# Fitting a minibinder to a replication-associated protein

The starting design is a 92-residue minibinder with three helices, two of which rest against the target, a replication-associated protein containing an ORF2/G2P domain. The structures and outcomes here are computed predictions, untested by experiment.

Target sequence: MYKRDIWTFKDSLEVEEKHTGRYGAPGQRREKKKKATPEQIKKQNQWMKVRKVRRLIKWNFTEGDYWLTFTYRASDRPKDMEAAKKDMSNLLNRLKYHYKKQDKQLKWILKMEQGARGAIHAHAIINRIDGGDLLLARQWKKGRVHMQLLYEEGGFQDLAEYIAKVSDLSQGEPYSRSRNMIEHDPETKILKRRTWKKEIKPPKGYYVDKTSVVEGINPVTGYPYRYYTLIKIGGDTSVQGKHIHRGG

Starting binder: NEEAVEILEEFLDIQYKELEKFLKKVRKEMKKRGPNTFMYFYLNSLKKQFIYEARKLIFRVENGEDLEEIMRKFLRSQAKTYKQTIQLMEEF

Predicted structure:
């Protein structure tokens, strides 16, 4: 028997199939073939963090939302990272007020960074608002706001990898987020087969993103798992672009 | 319509080559200033974003949107991207 978790999004499904102590395949649950190295454990944990961030982005943001970089002018450079975090907190509170005036809830993901030369800067994903380009430029008074629009290429895989990446310098928290983010529990099924089929058969109306398929052994539990993304055929891909990119 | 698409494809190929020349110059300058993880991510994303947007523009011209207006708006967008990239590099 194995466990299958399915997370549902507008134009995709993410699927995890795994064995556990209760649902492990006979004989496999008793064999720890090889002890995972510290590097394998770290890589597995990072990959799980990236999945979590990707799901968070997919539930809460769309193409056309803001992907922002806040830089400091030299005269306004903060003393340290704690001062910079306070600057961002104050900015986000001012933005929340202005969003509320338009009957919108501010949603944000924030990543603080410090470059090799010591320059502190911030990156943020923020949901779109009417007049937002002017609002953002006016509210960030300590430097420049660099604005990109969010686009969904590869289901936000590269963006999620960047956001989840721990700084080489600090080893600190990779990002923060607003508390109002939508998160959904997966739909869970216990399947009576010994293990999942090697070939992934997508449900009607979906195809497998073959680049998303990951198989391995969980280094903590010692049990096999498989993770993959299913993409909805004929979904609104002008924003997502996924199957056009792979159907070529 | 097919002629418009061919003109757009040639235009986009030229613009992609200009993007590659620009990115080469930026990467050369980044070597002088020191490595920056965000800038490497950002520069790689510009190429992917170009390909993504190019596909959308081709589809829109195939569906009868005005070729000259699409090309004009694209040039403005690219100029903003080049300016922003230089500003980011200088501020880091």
């Amino acid at each position: 028997m194995y466990k299958r978790d399915i997370w549902t999004f507008k134009d995709s499904l993410e699927v995890e199939e795994k064995h556990t102590g209760r649902y492990g395949a006979p004989g496999q649950r008793r064999e720890k073939k090889k002890k995972a190295t510290p590097e394998q454990i770290k890589k597995q944990n990072q990959w799980m963090k990236v999945r979590k961030v990707r799901r968070l982005i997919k539930w809460n943001f769309t193409e056309g939302d803001y992907w922002l970089t806040f830089t400091y002018r030299a005269s306004d450079r903060p003393k340290d990272m704690e001062a910079a975090k306070k600057d961002m907190s104050n900015l986000l509170n001012r933005l929340k007020y202005h969003y509320k005036k338009q009957d919108k809830q501010l949603k944000w993901i924030l990543k603080m960074e410090q470059g090799a030369r010591g320059a502190i800067h911030a990156h943020a994903i923020i949901n779109r608002i009417d007049g937002g380009d002017l609002l953002l430029a006016r509210q960030w008074k300590k430097g420049r706001v660099h604005m990109q629009l969010l686009y969904e290429e590869g289901g936000f895989q590269d963006l999620a990898e960047y956001i989840a990446k721990v700084s080489d310098l600090s080893q600190g928290e990779p990002y923060s987020r607003s508390r109002n983010m939508i998160e959904h529990d997966p739909e869970t099924k216990i399947l009576k087969r010994r293990t999942w089929k090697k070939e992934i058969k997508p449900p009607k109306g979906y195809y497998v993103d073959k680049t998303s398929v990951v198989e391995g052994i969980n280094p903590v539990t010692g049990y096999p798992y498989r993770y993959y993304t299913l993409i909805k055929i004929g979904g609104d891909t002008s924003v997502q672009g996924k199957h056009i990119h792979r159907g070529g | 319509n097919e002629e418009a698409v061919e003109i757009l494809e040639e235009f986009l190929d030229i613009q992609y080559k200009e993007l590659e020349k620009f990115l080469k110059k930026v990467r050369k300058e980044m070597k002088k200033r020191g490595p920056n993880t965000f800038m490497y991510f950002y520069l790689n994303s510009l190429k992917k974003q170009f390909i993504y947007e190019a596909r959308k523009l081709i589809f829109r011209v195939e569906n009868g949107e005005d070729l000259e207006e699409i090309m004009r708006k694209f040039l403005r967008s690219q100029a903003k991207t080049y300016k922003q990239t230089i500003q980011l590099m200088e501020e880091f």

On the binder's helix 2, Phe38 and Phe41 settle against a patch formed by the target's Trp67, His123, Asp158, Leu159 and Tyr162. Farther along, its Lys48 and Lys56 form salt bridges with the target's Asp158 and Glu63. Helix 3 and the final residue, Phe92, lie across strands carrying the target's Thr69, Thr71, His121, Arg144 and His146.

## The binder's tail and the start of helix 2

Is a design with phenylalanine in place of Thr37 and asparagine in place of Phe92 predicted to outperform the starting binder? Prediction: no, it underperforms badly.

Thr37 originally touches the target's Lys165, while Phe92 covers the target's Thr69, Thr71 and His121 and makes a backbone hydrogen bond to its Arg117. The mutant has no reliable placement on the target, so there are no new contacts to read, and either mutation could be responsible.

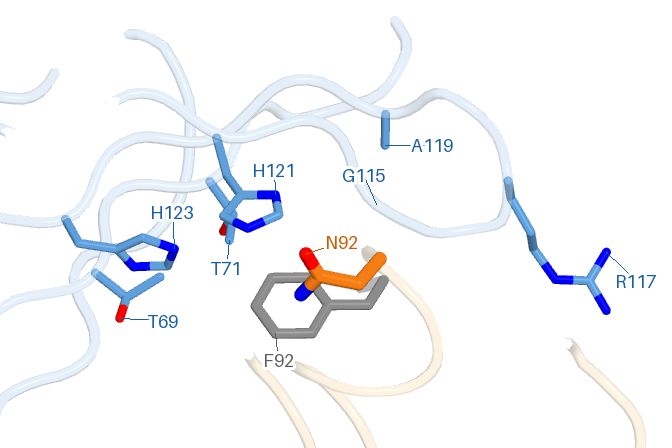
Asparagine in place of Phe92 near the target's Thr69, Thr71 and His121, with the old side chain gray, the new one orange and target residues blue. Throughout, dashed lines are the polar contacts of just the one model drawn; the text follows the consensus of the predictions, so the two can differ.

Does valine in place of Phe92 help or harm predicted binding? Prediction: it helps, making this the best design so far.

Valine keeps only the contact with the target's His121. The binder shifts, and its Gln87 leaves the target's Arg144. Fewer contacts do not explain a gain, though a smaller nonpolar side chain may let the binder settle more comfortably.

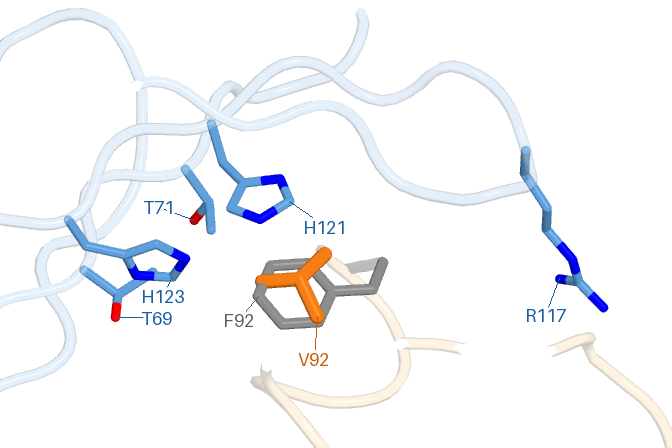
Valine in place of Phe92, with the target's Thr69, Thr71, Arg117 and His121.

## The aromatic face of helix 2

How does tryptophan in place of Tyr42, together with glutamine in place of Asn63, affect predicted affinity? Prediction: the pair is affinity-neutral, and Val92 remains the only mutation kept.

Tryptophan leans on the target's Gln148 as tyrosine does, so the larger ring finds no new partner. Binder position 63 has no lasting contact either way. Helix 3 picks up contacts with the target's Arg144, His146 and Met147, to no evident benefit.

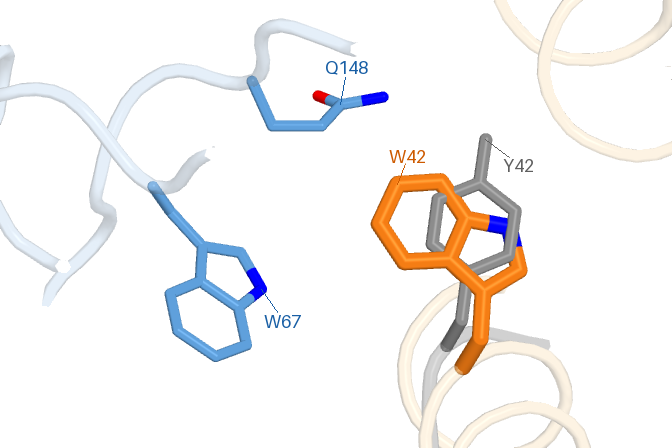
Tryptophan in place of Tyr42, beside the target's Trp67 and Gln148.

With leucine in place of Glu2 and tyrosines in place of Phe38 and Phe41, is the design expected to bind better than the best design so far? Prediction: no, they perform alike, and the mutations are dropped.

Binder position 2 stays clear of the target, and Tyr41 keeps all of phenylalanine's partners. Tyr38 stays against the target's His123 and Tyr162, trading contact with its Trp67 for hydrogen bonds to its Thr69 and Gln148. The patch seems to accept a hydroxyl when the six-membered ring remains.

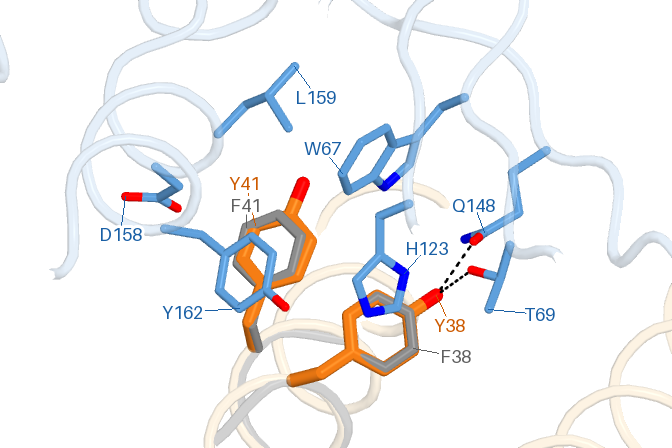
Tyrosines in place of Phe38 and Phe41, among the target's Trp67, Thr69, His123, Gln148 and Tyr162.

Is histidine in place of Phe38 predicted to help or harm binding? Prediction: it harms it greatly and is rejected.

Histidine hydrogen-bonds to the target's His123 and Tyr162 but gives up phenylalanine's packing on the target's Trp67 and Tyr162. New contacts between binder helix 1 and the target's Ile244, His245 and Arg246 do not rescue it. Since tyrosine is tolerated, the likely trouble is that histidine's smaller, more polar ring covers this patch poorly.

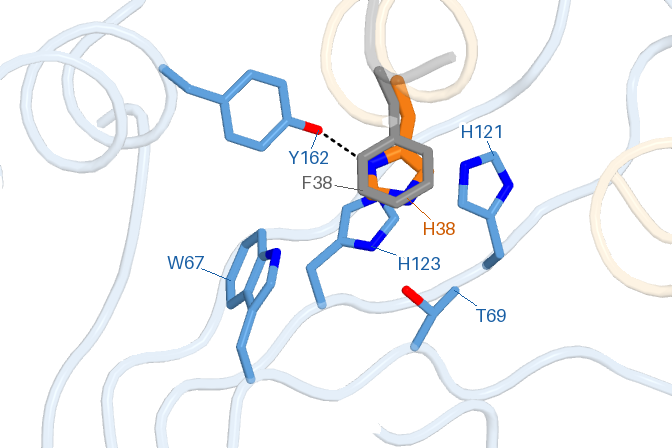
Histidine in place of Phe38, with the target's Trp67, His123 and Tyr162.

What do methionine in place of Phe41 and histidine in place of Leu88 do to predicted affinity? Prediction: they reduce it sharply, so neither is kept.

Methionine reaches the same target residues as phenylalanine. His88 keeps leucine's contacts with the target's Thr69 and His146 and adds a hydrogen bond to the threonine. Near the target's Tyr151, the binder's Ser45 and Lys48 move in as Gln49 moves off. These contacts leave the drop unexplained; losing a flat ring or burying a polar one could each be costly.

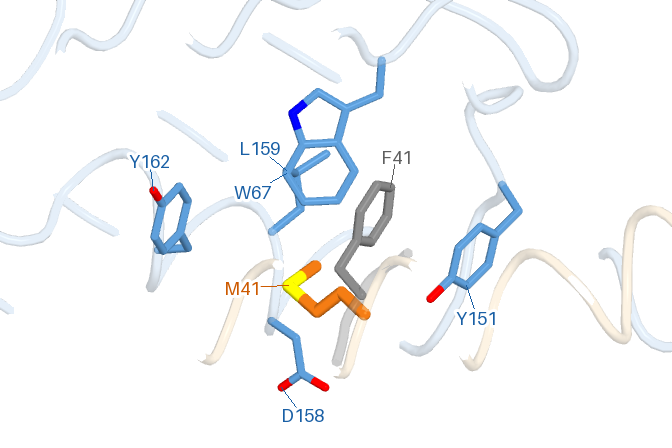
Methionine in place of Phe41 near the target's Trp67, Leu159 and Tyr162, with the old binder laid onto the new pose.

## Helix 3 and the target's strands

Is isoleucine in place of Leu88 predicted to bind better than the best design so far? Prediction: no, the two are about level, and leucine stays.

Isoleucine holds on to the target's His146 but loses its Thr69, while the binder's Gln84 and Gln87 gain contacts along the strands. This site apparently tolerates a change of shape between similar hydrophobic side chains.

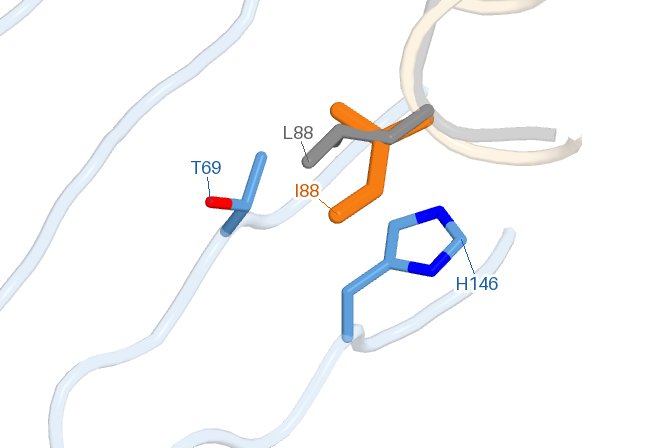
Isoleucine in place of Leu88, beside the target's Thr69 and His146.

Do aspartate in place of Glu2, glycine in place of Phe41 and leucine in place of Glu91 help or harm modelled binding? Prediction: they harm it severely and are discarded.

The model cannot settle this design on the target. Position 2 has no contact to lose, but glycine removes the ring from the aromatic patch and tends to weaken helices. Leucine cannot reproduce Glu91's salt bridge to the target's Arg144 or its hydrogen bonds to the target's Thr71 and His146. Either loss might be enough.

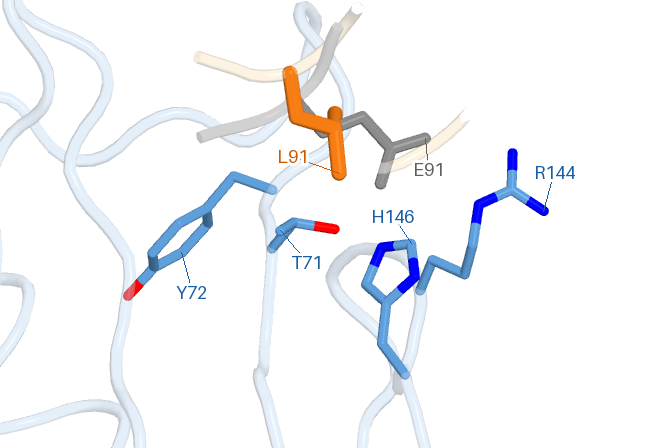
Leucine in place of Glu91 near the target's Thr71, Arg144 and His146, with the variant laid onto the earlier design's pose.

## Helix 2 around the target's Lys165 and Gln148

What is the predicted effect on affinity of aspartate in place of Thr37, glutamine in place of Tyr42 and asparagine in place of Ile51? Prediction: affinity-enhancing, and all three carry forward in the best design so far.

Thr37 rests on the target's Tyr162 and Lys165; aspartate leaves the tyrosine and forms a salt bridge with the lysine. Gln42 hydrogen-bonds to the target's Gln148, where tyrosine only packs. Position 51 stays out of contact. Matching polar partners plausibly helps, but no single mutation can claim the gain.

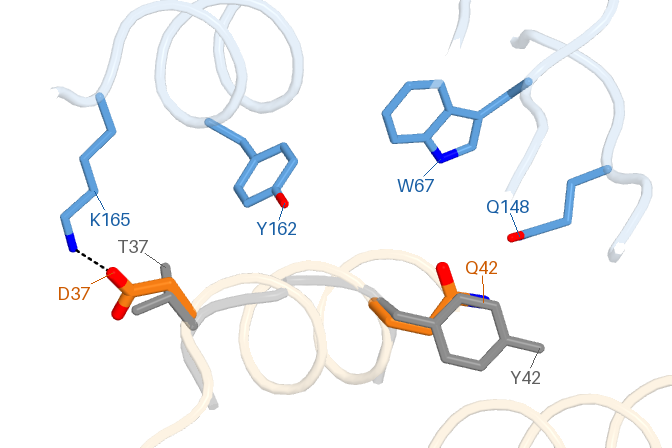
Aspartate in place of Thr37 and glutamine in place of Tyr42, with the target's Gln148, Tyr162 and Lys165.

Is a design with serine in place of Phe41 and asparagine in place of Ser45 expected to outperform the best design so far? Prediction: no, it falls far behind and is set aside.

Ser41 holds none of the ring's contacts with the target's Trp67, Asp158, Leu159 and Tyr162. Asn45, replacing a serine now out of contact, only grazes the target, and the binder's Asp37 stops packing against the target's Lys165. Emptying the aromatic patch is the likeliest cause, though that mutation is not tested alone.

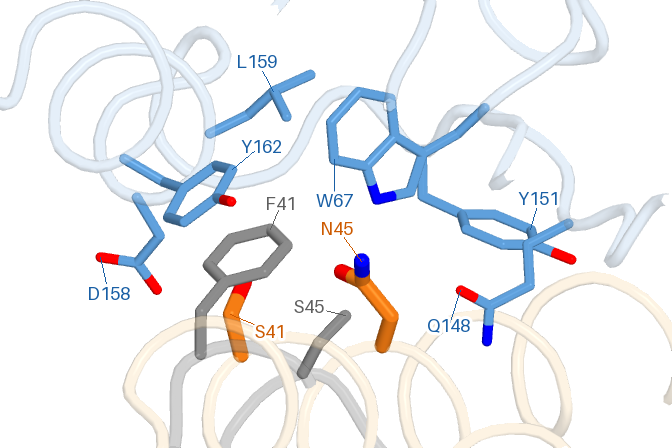
Serine in place of Phe41 and asparagine in place of Ser45, near the target's Trp67, Gln148, Tyr151 and Tyr162.

## Across the helices and their flanks

Does leucine in place of Met89 help or harm predicted binding? Prediction: neither, really, so methionine stays.

Neither side chain at this helix 3 position makes lasting contact with the target. The binder's Gln87 returns to the target's Arg144, with no apparent payoff.

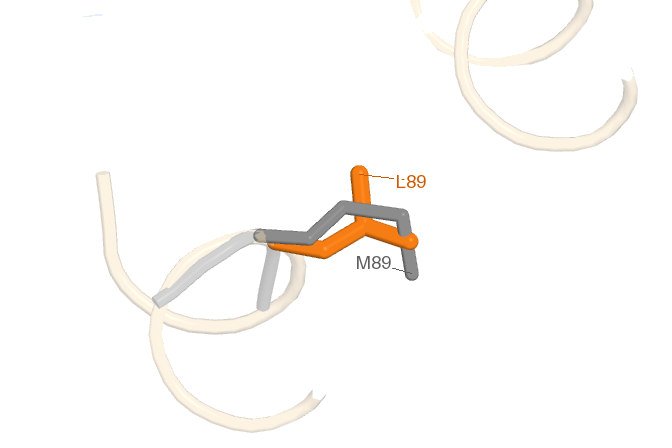
Leucine in place of Met89, with no target residue close enough to draw.

How does lysine in place of Gln49 affect predicted affinity? Prediction: it is affinity-neutral and is not adopted here.

Both side chains lie against the target's Tyr151. Their methylene groups can probably cover the ring equally well, and lysine's charge finds no salt bridge.

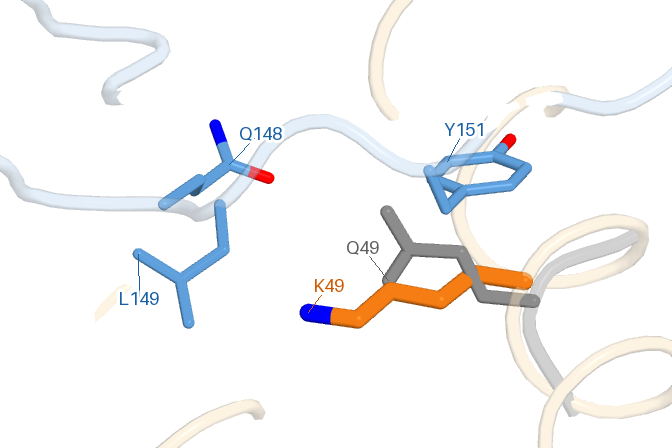
Lysine in place of Gln49, beside the target's Tyr151.

With leucine in place of Phe38, methionine in place of Phe41 and alanine in place of Val92, is the design predicted to beat the best design so far? Prediction: no, it does much worse and is abandoned.

Both rings leave the patch around the target's Trp67 and Tyr162, the side chain touching its His121 shrinks, and no dependable binding position emerges. Hydrophobicity alone may be insufficient for the patch, although Ala92 could share the blame.

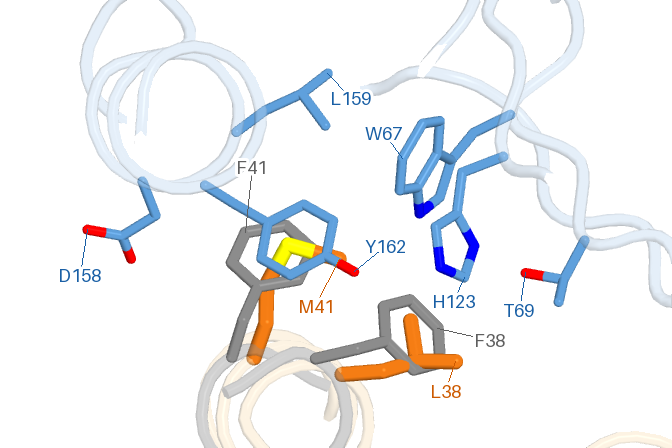
Leucine in place of Phe38 and methionine in place of Phe41, with the target's Trp67, His123, Leu159 and Tyr162.

Are lysine in place of Gln49 and methionine in place of Gln84 expected to help or harm binding? Prediction: they help, and both join the best design so far.

Lys49 keeps the contact with the target's Tyr151. Gln84 only brushes the target's His146 and Met147, whereas methionine packs against its His146 and Gln148. The binder's Ser45 also gains a backbone hydrogen bond to the target's Tyr151, and Gln87 settles on the target's Arg144 and His146. Because Lys49 alone is neutral, methionine probably supplies the gain, its flexible nonpolar chain fitting the strand surface.

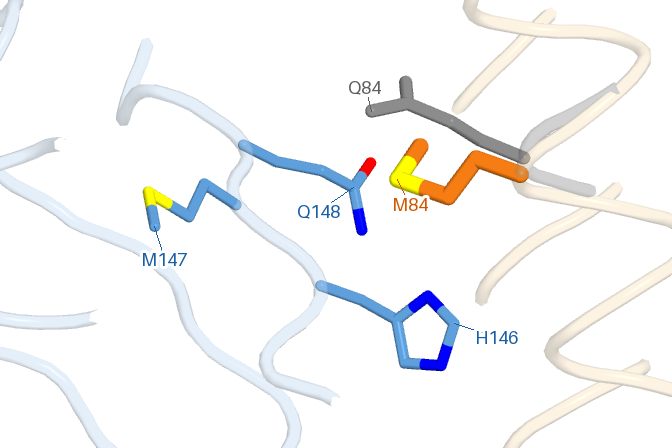
Methionine in place of Gln84, with the target's His146, Met147 and Gln148.

What do glutamates in place of Ala79 and Gln87 do to predicted affinity? Prediction: the pair is affinity-neutral and is left out.

Position 79 remains away from the target. Glu87 keeps glutamine's packing on the target's Arg144 and His146 and adds a salt bridge to the arginine. That may be worth little because the binder's Glu91 already pairs with the same charge.

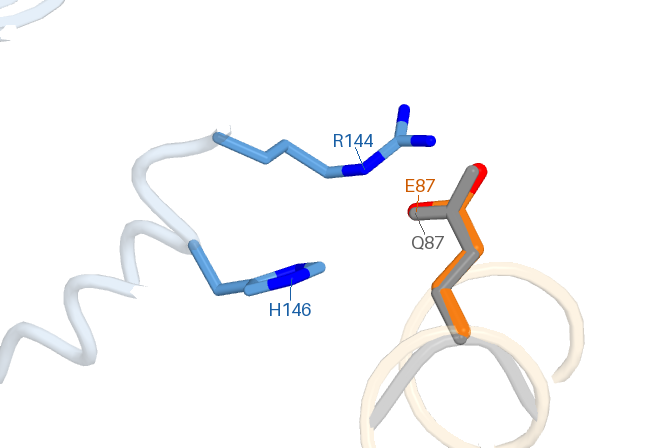
Glutamate in place of Gln87, beside the target's Arg144 and His146.

Is glutamate in place of Lys21 predicted to bind better than the best design so far? Prediction: no, they perform alike, and lysine stays.

This helix 1 position has no lasting target contact with either charge, which probably explains the indifference.

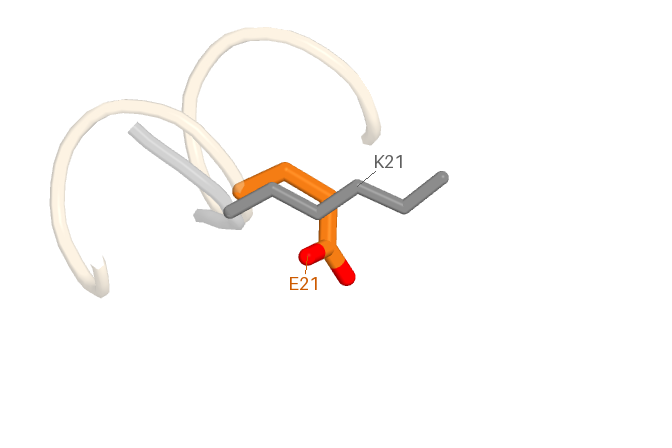
Glutamate in place of Lys21, with no target residue near enough to show.

## What this target wants

The best design overall carries Asp37, Gln42, Lys49, Asn51, Met84 and Val92. It is predicted to bind far better than the start, through a confidently modelled interface.

Final binder: NEEAVEILEEFLDIQYKELEKFLKKVRKEMKKRGPNDFMYFQLNSLKKKFNYEARKLIFRVENGEDLEEIMRKFLRSQAKTYKMTIQLMEEV

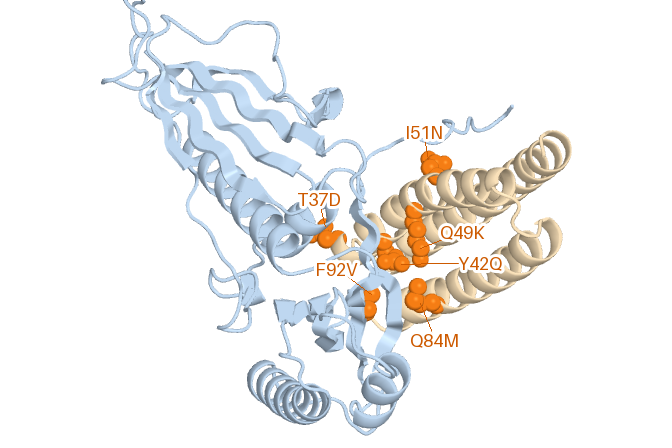
The final complex, with the target pale blue, the binder pale orange and side chains that differ from the start as orange spheres.

The predictions favor six-membered aromatic rings at binder positions 38 and 41, facing the patch around the target's Trp67 and Tyr162. Phenylalanine and tyrosine both serve. On helix 3 they favor nonpolar side chains beside the target's His146, with methionine at 84 and leucine or isoleucine at 88. At 92, valine is preferred to phenylalanine.

Around these, the favored design matches polar partners: binder Asp37 with target Lys165, Gln42 with Gln148, Lys48 with Asp158, Arg55 with Glu153, Lys56 with Glu63 and Glu91 with Arg144. Its Lys49 and Tyr52 rest on the target's Tyr151. These pairings are not individually shown to be necessary.

The predictions argue against histidine at 38 and against taking the ring from 41, though the latter is only tried alongside other mutations. They offer little reward for a bigger ring at 42, a second acid beside the target's Arg144, or mutations away from the interface.